The target was the ribonuclease P protein component from Bacteroidia.

Target sequence: MANIPEKLKDRFTFRKKERLCSKKLFDKLFSNGNSFLVYPLKVLFVVTEHPGDYPVQAAFAVSKKIFRKAVVRNLLKRRMREAYRLNKYILYNSTGDRKLVIIFIYIGKEIIGFHQIEKALKRALNKVSDNISKTIPNP

Starting binder sequence: SNFYIKKFEEILEEFKEELKLKSASLKMEETEEVVTFTITFEDKKGKKTKQSISADPEYATKAFYALVEDFIFFVLANQ

Co-folded model of the target and the binder:
């Protein structure tokens, strides 16, 4: 088996430019976005232009109402970000020339481990990928 | 399957006066790898909506309640 070159590690990163930070884009996401659920995640996404060189901007959220301790919320956010960082090319390979924004919201009431979060997030990425592939219009 | 449908009907009756729906039903579909719950509902104006959740089968019950919670909040927010 061939070793994977060290330069492929960049495809598993999550850089600041890949973070969804714009209020206007958040507003568009929640007003025009598509949503679906893959336990323990709720996903919203919308195909839209955004400034930046990357095809996707992503955000990760955990409810303060359900998880009062910041250390727990940060743990769950980190698990979602790590799962995304490792698997984002499921989605990146499907965008073509288009850009999108996406948010992953943790809706579980319990702390779930990384393996199960990654499994759900991969299923979510495949579902978004399938959606945008089937809805590509040609002029 | 019968357990979740019965539980959903109990919840509908509990929130009957708040939800004000013409109808609502739950469907469960399960494979070896995934379970999917779908709520189909119709408001008093006749508008039909579907909401779904998928999950690993070991999380079926937790997924069911997450969908029902989302469904209740959606219906109340859109009154």
């Amino acid at each position: 088996m061939a070793n994977i070159p060290e330069k492929l590690k960049d495809r598993f990163t999550f850089r600041k430019k890949e973070r969804l930070c714009s209020k206007k884009l958040f507003d568009k996401l929640f007003s025009n976005g598509n949503s679906f659920l893959v336990y323990p995640l709720k996903v919203l996404f919308v195909v839209t232009e955004h400034p930046g060189d990357y095809p996707v901007q992503a955000a990760f959220a955990v409810s303060k109402k359900i998880f009062r301790k910041a250390v727990v919320r940060n743990l769950l956010k980190r698990r979602m970000r790590e799962a995304y960082r490792l698997n984002k090319y499921i989605l990146y390979n499907s965008t073509g020339d288009r850009k999108l924004v996406i948010i992953f919201i943790y809706i579980g009431k319990e702390i779930i481990g990384f393996h199960q979060i990654e499994k759900a997030l991969k299923r979510a990425l495949n579902k978004v990928s399938d959606n945008i592939s089937k809805t590509i219009p040609n002029p | 399957s019968n357990f979740y449908i019965k539980k959903f009907e109990e919840i509908l009756e509990e929130f009957k006066e708040e939800l004000k729906l013409k109808s609502a039903s739950l469907k469960m579909e399960e494979t070896e790898e995934v379970v999917t719950f779908t709520i189909t509902f119709e408001d008093k104006k006749g508008k039909k909506t579907k909401q779904s959740i998928s999950a690993d089968p070991e999380y079926a019950t937790k997924a069911f309640y997450a969908l029902v919670e989302d469904f209740i909040f959606f219906v109340l927010a859109n009154q």

All structures and binding effects described here, however plausible, were computed rather than measured.

The first trial made I5K/E30K/S54E in the binder. I5 and E30 had no steady contact with the target, while S54, in strand 3, formed backbone-to-backbone hydrogen bonds with target L37 and Y39. What the mutations did, basically, was boost predicted binding, and the variant became the parent, the design on which further trials were built. E54 kept the backbone bonds, rested against target R123 and K127, and formed a salt bridge with K127, while K5 and K30 stayed out of the interface. An acid beside these basic residues probably helped, though the trial could not separate the three mutations.

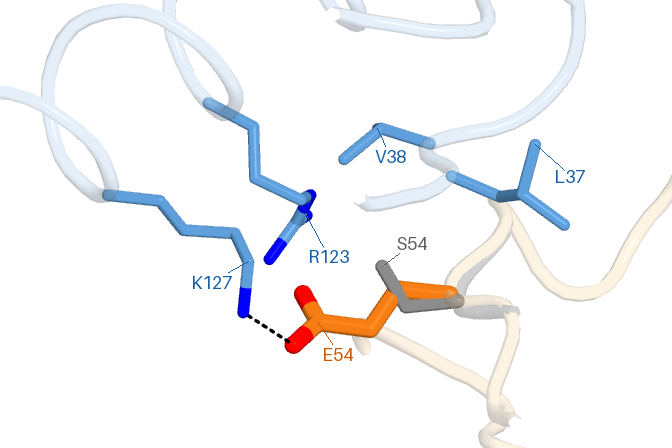
S54E, with the old side chain in gray, the new one in orange, and target L37, V38, R123 and K127 in blue. In every panel, a dashed line is a polar contact in that particular model; the text counts only contacts that most of the models share.

Trial 2 was V34Q/I53L. The binder's loop residue V34 had leaned on target R123, and I53, in strand 3, on target L37 and Y39. The pair yielded a binder predicted to grip the target far less firmly than the parent, and it could not be placed with confidence. Leucine is as hydrophobic as isoleucine but branches differently, so it may have fitted poorly. The polar glutamine could equally have been responsible.

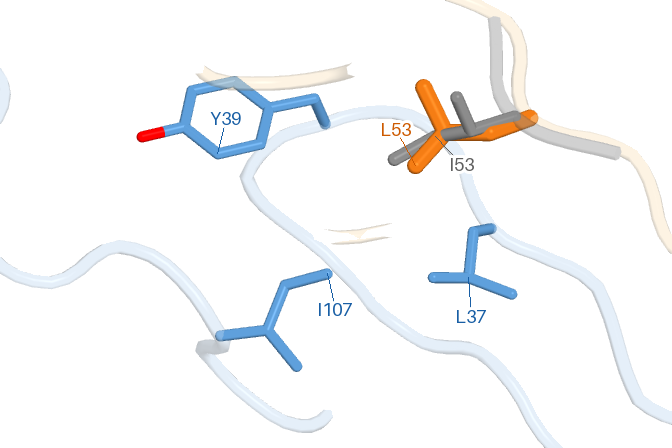
I53L with target L37, Y39 and I107.

Trial 3 combined K50T/S52N/K62I. In strand 3, K50 had no lasting target contact and S52 only grazed target L37. K62, in helix 2, lay against target Y39 and formed a salt bridge with E110. The variant looked, in the prediction, like a much worse binder than the parent, with no reliable bound arrangement. Isoleucine cannot make a salt bridge, a plausible cost, although the other mutations may have contributed.

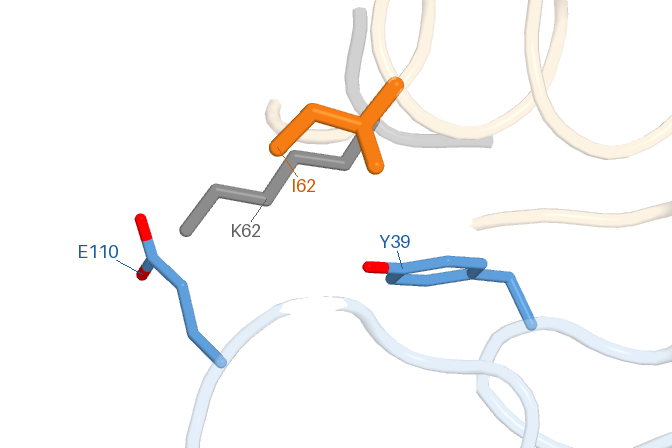
K62I beside target Y39 and E110.

Trial 4 made I53M alone, replacing the side chain that sat against target L37 and Y39. The variant was one to drop: it was predicted to bind far worse, and no dependable complex emerged. Hydrophobicity was apparently not enough here. Isoleucine branches at its beta carbon and suits a strand, and the flexible, unbranched methionine may have supplied neither the same shape nor the same support.

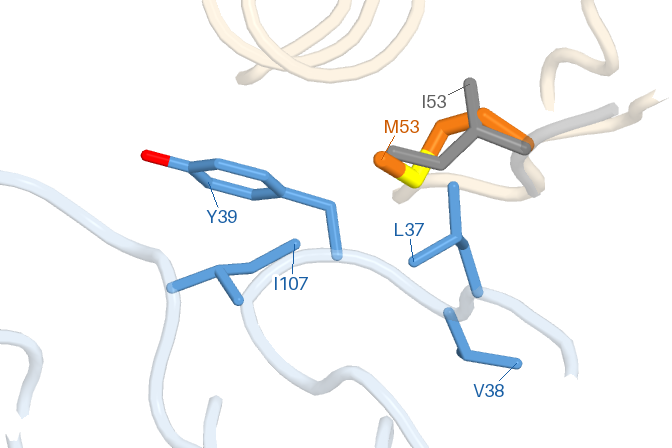
I53M with target L37, V38, Y39 and I107.

Trial 5, A66Y, enlarged a helix 2 residue that touched target Y39. The variant was predicted to bind less avidly than the parent. Y66 met target L37 and I107 instead of Y39. Meanwhile binder D70 lost its contact with target L37 and its salt bridge with K42, and binder E54 lost touch with target R123. The ring seems to have needed more room than was available, gaining its contacts at the expense of others.

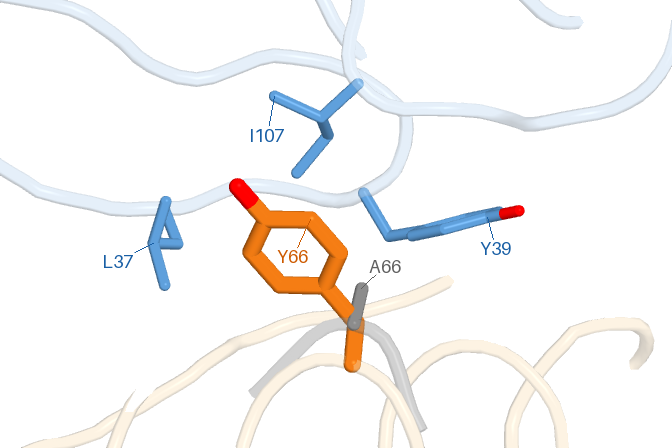
A66Y among target L37, Y39 and I107.

Trial 6 introduced V34Y/D56Q/E69Y. V34 had touched target R123, while D56, in a loop, and E69, in helix 2, had formed salt bridges with target K119 and K109, respectively. What this set did was sharply reduce predicted binding, leaving the binder's placement uncertain. Removing two acids that paired with lysines was a likely cause, though the bulky ring at position 34 could also have mattered.

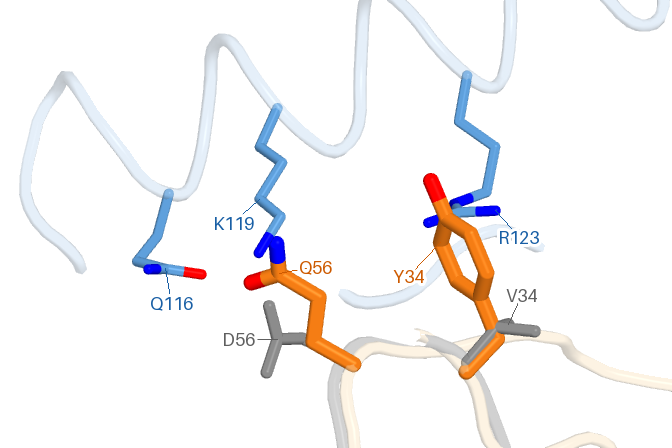
D56Q and V34Y, laid onto the parent's pose, with target Q116, K119 and R123.

Trial 7, F3D/Q51L, changed a loop residue near the binder's N terminus and a residue in strand 3, neither in steady contact with the target. It yielded a binder expected to grip more firmly than the parent, and both mutations were carried forward. Neither new residue engaged the target, so the contacts did not explain the gain.

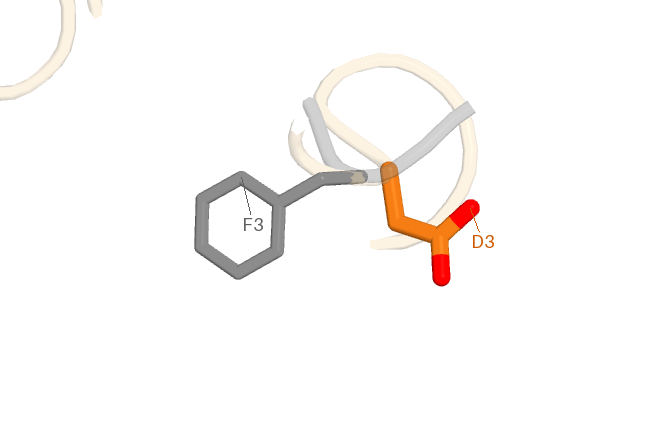
F3D, with no target residue near enough to draw.

Trial 8 was I53Y/E54V/A66M. I53 had rested on target L37 and Y39, and A66 on Y39. E54 had bonded to the backbone of both target residues, touched target R123 and paired with K127. The modelled variant looked like a far worse binder than the parent and had no trustworthy position on the target. Two larger side chains may have crowded the area around Y39, and valine could not keep the salt bridge, but no single mutation could be blamed.

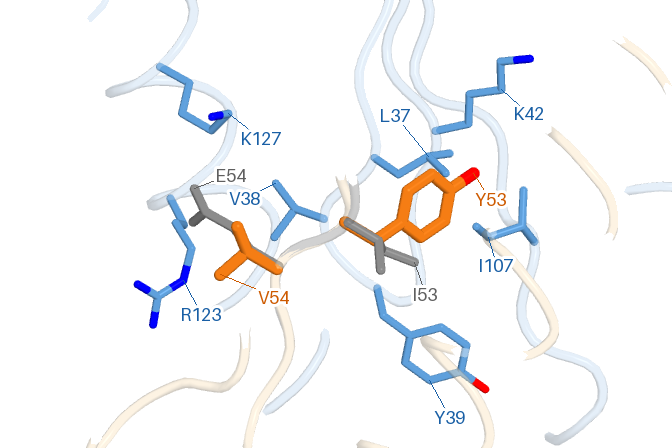
E54V and I53Y, laid onto the parent's pose, with target L37, V38, Y39, K42, I107, R123 and K127.

Trial 9, K44E, reversed the charge of a binder loop residue with no steady target contact. The predicted verdict was no gain, no loss, and the parent was retained. E44 also stayed clear of the target, suggesting that extra negative charge was not useful just anywhere on the binder.

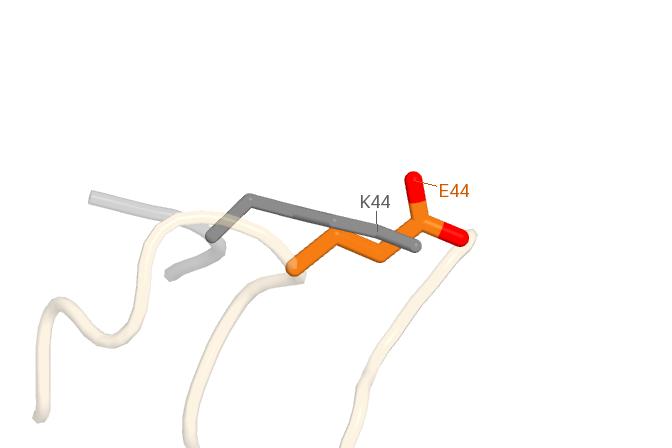
K44E, with no target residue within drawing range.

Trial 10, E18K, reversed a charge in helix 1, again at a position without steady target contact. The variant was predicted to bind much more avidly than the parent and took its place. K18 made no lasting contact either, so the interface offered no explanation. An effect on the binder's own fold was possible but unproven.

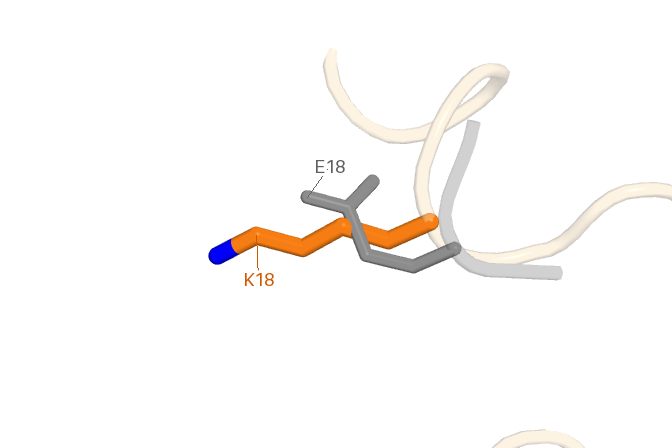
E18K, with no target residue close enough to show.

Trial 11, E54D, shortened the acid that bonded to the backbone of target L37 and Y39, touched R123 and paired with K127. What it did, basically, was leave predicted binding as it was, so the parent kept E54. D54 preserved the backbone bonds and the salt bridge, and lay against target V38 rather than R123 and K127. Either length of acid seemed able to serve here.

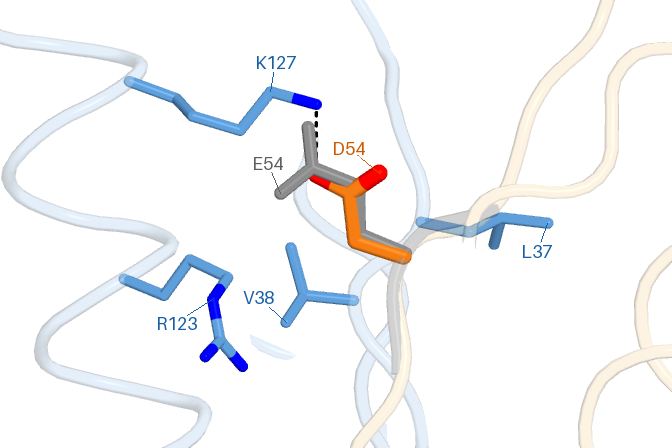
E54D with target L37, V38, R123 and K127.

Trial 12 made E33F/E54K/A66P. The loop residue E33 had only brushed target R123, E54 had held its backbone bonds and its contacts with target R123 and K127, and A66 had touched target Y39. The set yielded a binder computed to grip far less firmly than the parent, with no convincing bound structure. Lysine at 54 would face like charges, and proline, which lacks a backbone amide hydrogen, could have disrupted helix 2. Neither effect was tested alone.

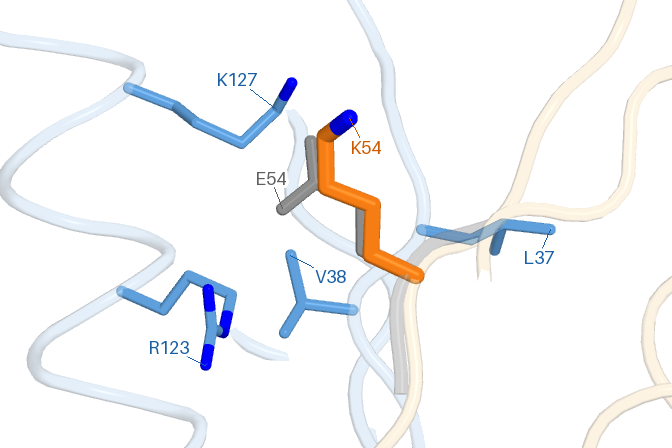
E54K, laid onto the parent's pose, with target L37, V38, R123 and K127.

Trial 13, S52M/E54D, altered the serine that grazed target L37 and the glutamate that reached target R123 and K127. By prediction, the variant looked like neither a better nor a worse binder, and the parent stood. M52 still only skimmed L37. D54 kept the backbone bonds and the K127 salt bridge while touching target V38 and R123. The longer side chain at 52 apparently found little to hold.

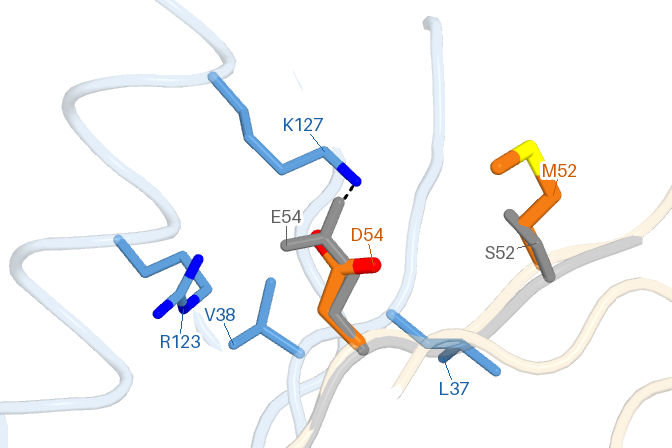
E54D and S52M with target L37, V38, R123 and K127.

Trial 14, I53K, put a charge where isoleucine had met target L37 and Y39. This was a variant to drop, with far worse predicted binding and no confidently located interface. Burying a charge against nonpolar side chains is costly. Since uncharged methionine had also fared badly, however, the loss of isoleucine's shape probably mattered too.

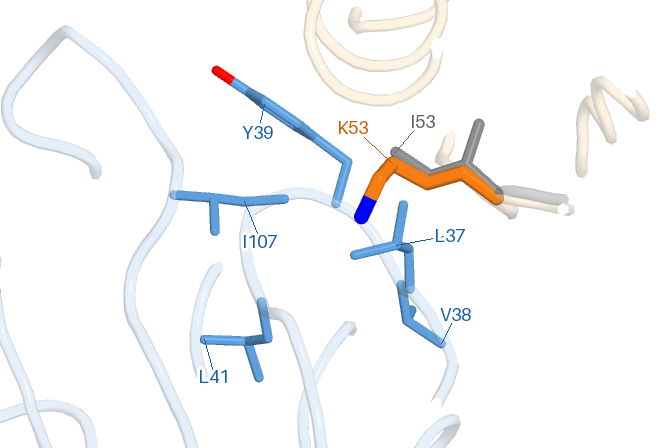
I53K, laid onto the parent's pose, with target L37, V38, Y39, L41 and I107.

Trial 15 was V34D/K62Y. V34 had lain against target R123, and K62 against target Y39 and E110, with a salt bridge to the latter. The variant was expected to bind far less avidly than the parent, and its contacts could not be reliably assigned. Aspartate might have paired with R123, but it removed a nonpolar side chain, while tyrosine gave up the charge facing E110. Either loss could have been responsible.

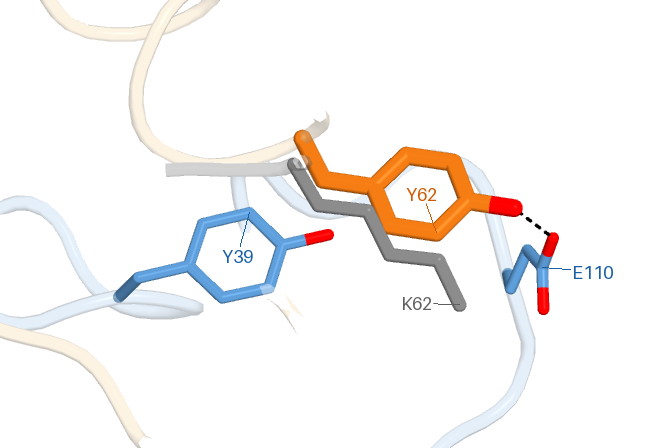
K62Y beside target Y39 and E110.

Trial 16, A55V, added bulk to a strand 3 residue that made only glancing contact with target Y39. What this small addition did was greatly reduce predicted binding. V55 settled against Y39 and binder D56 gained packing against target K119, but binder V34 lost target R123 and binder Y59 lost target I112. Valine may have acted as a wedge, making a closer local contact while disturbing the fit elsewhere.

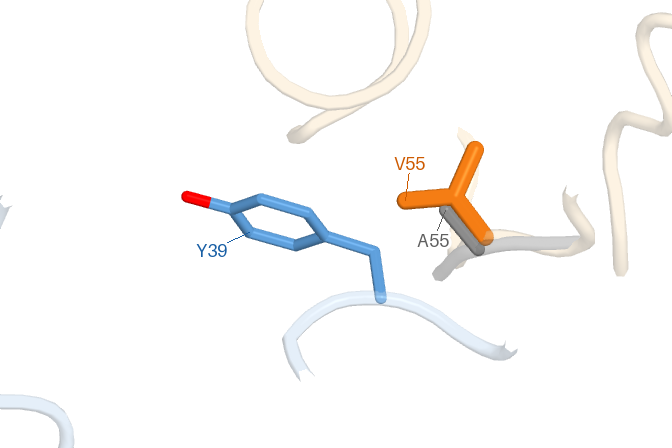
A55V next to target Y39.

Trial 17 combined E54Q/Y59H/K62H. E54 and K62 had formed salt bridges with target K127 and E110, respectively, and the loop residue Y59 had rested on target Y39, I112 and Q116. The variant looked like a far worse binder than the parent in the prediction, and it sat differently on the target. Q54 made backbone bonds with target S35 and L37 instead of L37 and Y39, and both histidines touched only Y39. Losing the charge pairs and the tyrosine's wider contacts together may have let the strand slip along the target.

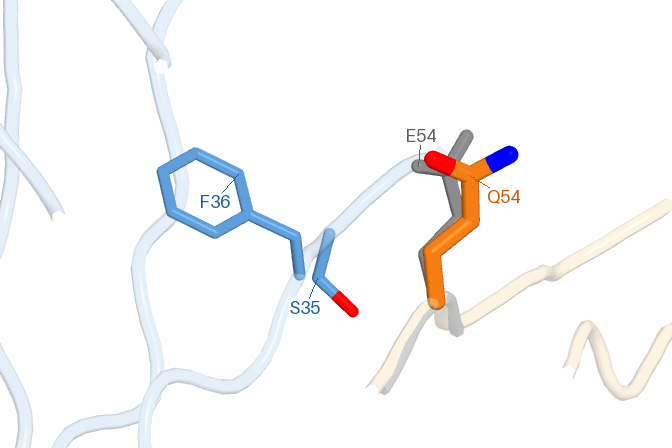
E54Q, with the parent laid onto the variant's pose, near target S35 and F36.

The best design overall carried F3D/I5K/E18K/E30K/Q51L/S54E. It was predicted to bind far better than the starting binder, and its interface was modelled with confidence.

Final binder sequence: SNDYKKKFEEILEEFKEKLKLKSASLKMEKTEEVVTFTITFEDKKGKKTKLSIEADPEYATKAFYALVEDFIFFVLANQ

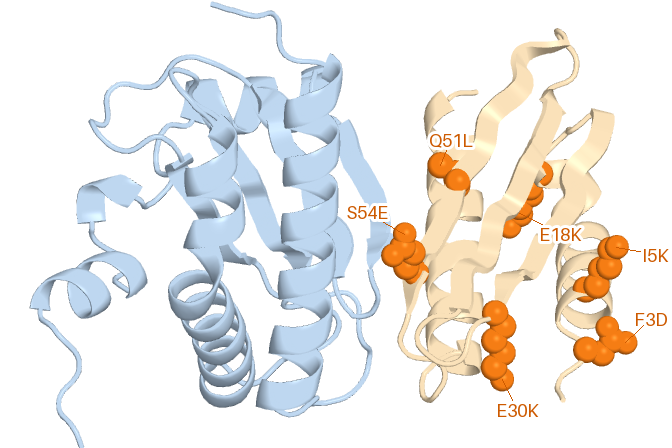
The final complex, with the target in pale blue, the binder in pale orange and the side chains that differ from the start as orange spheres.

The predictions favored a binder whose strand 3 paired, through the backbone of position 54, with target L37 and Y39, and whose side chains fitted closely around those two residues. That meant isoleucine at 53 and small alanines at 55 and 66, each supported by single mutations. Binder Y59, K62 and the untested A63 completed the packing around target Y39.

Around this center, the favored designs matched the target's charges: glutamate or aspartate at 54 for target K127, D56 for target K119, K62 for target E110, E69 for target K109 and D70 for target K42, with the nonpolar V34 against target R123. Most of these assignments rested on modelled contacts or combined mutations, so their individual worth remained uncertain. Away from the interface, the predictions favored K18 and the D3/L51 pair for reasons the contacts did not reveal.

The changes to avoid, by these predictions, were a flexible or charged replacement for I53, extra bulk at 55 or 66, and combinations that removed the binder's salt bridges with the target.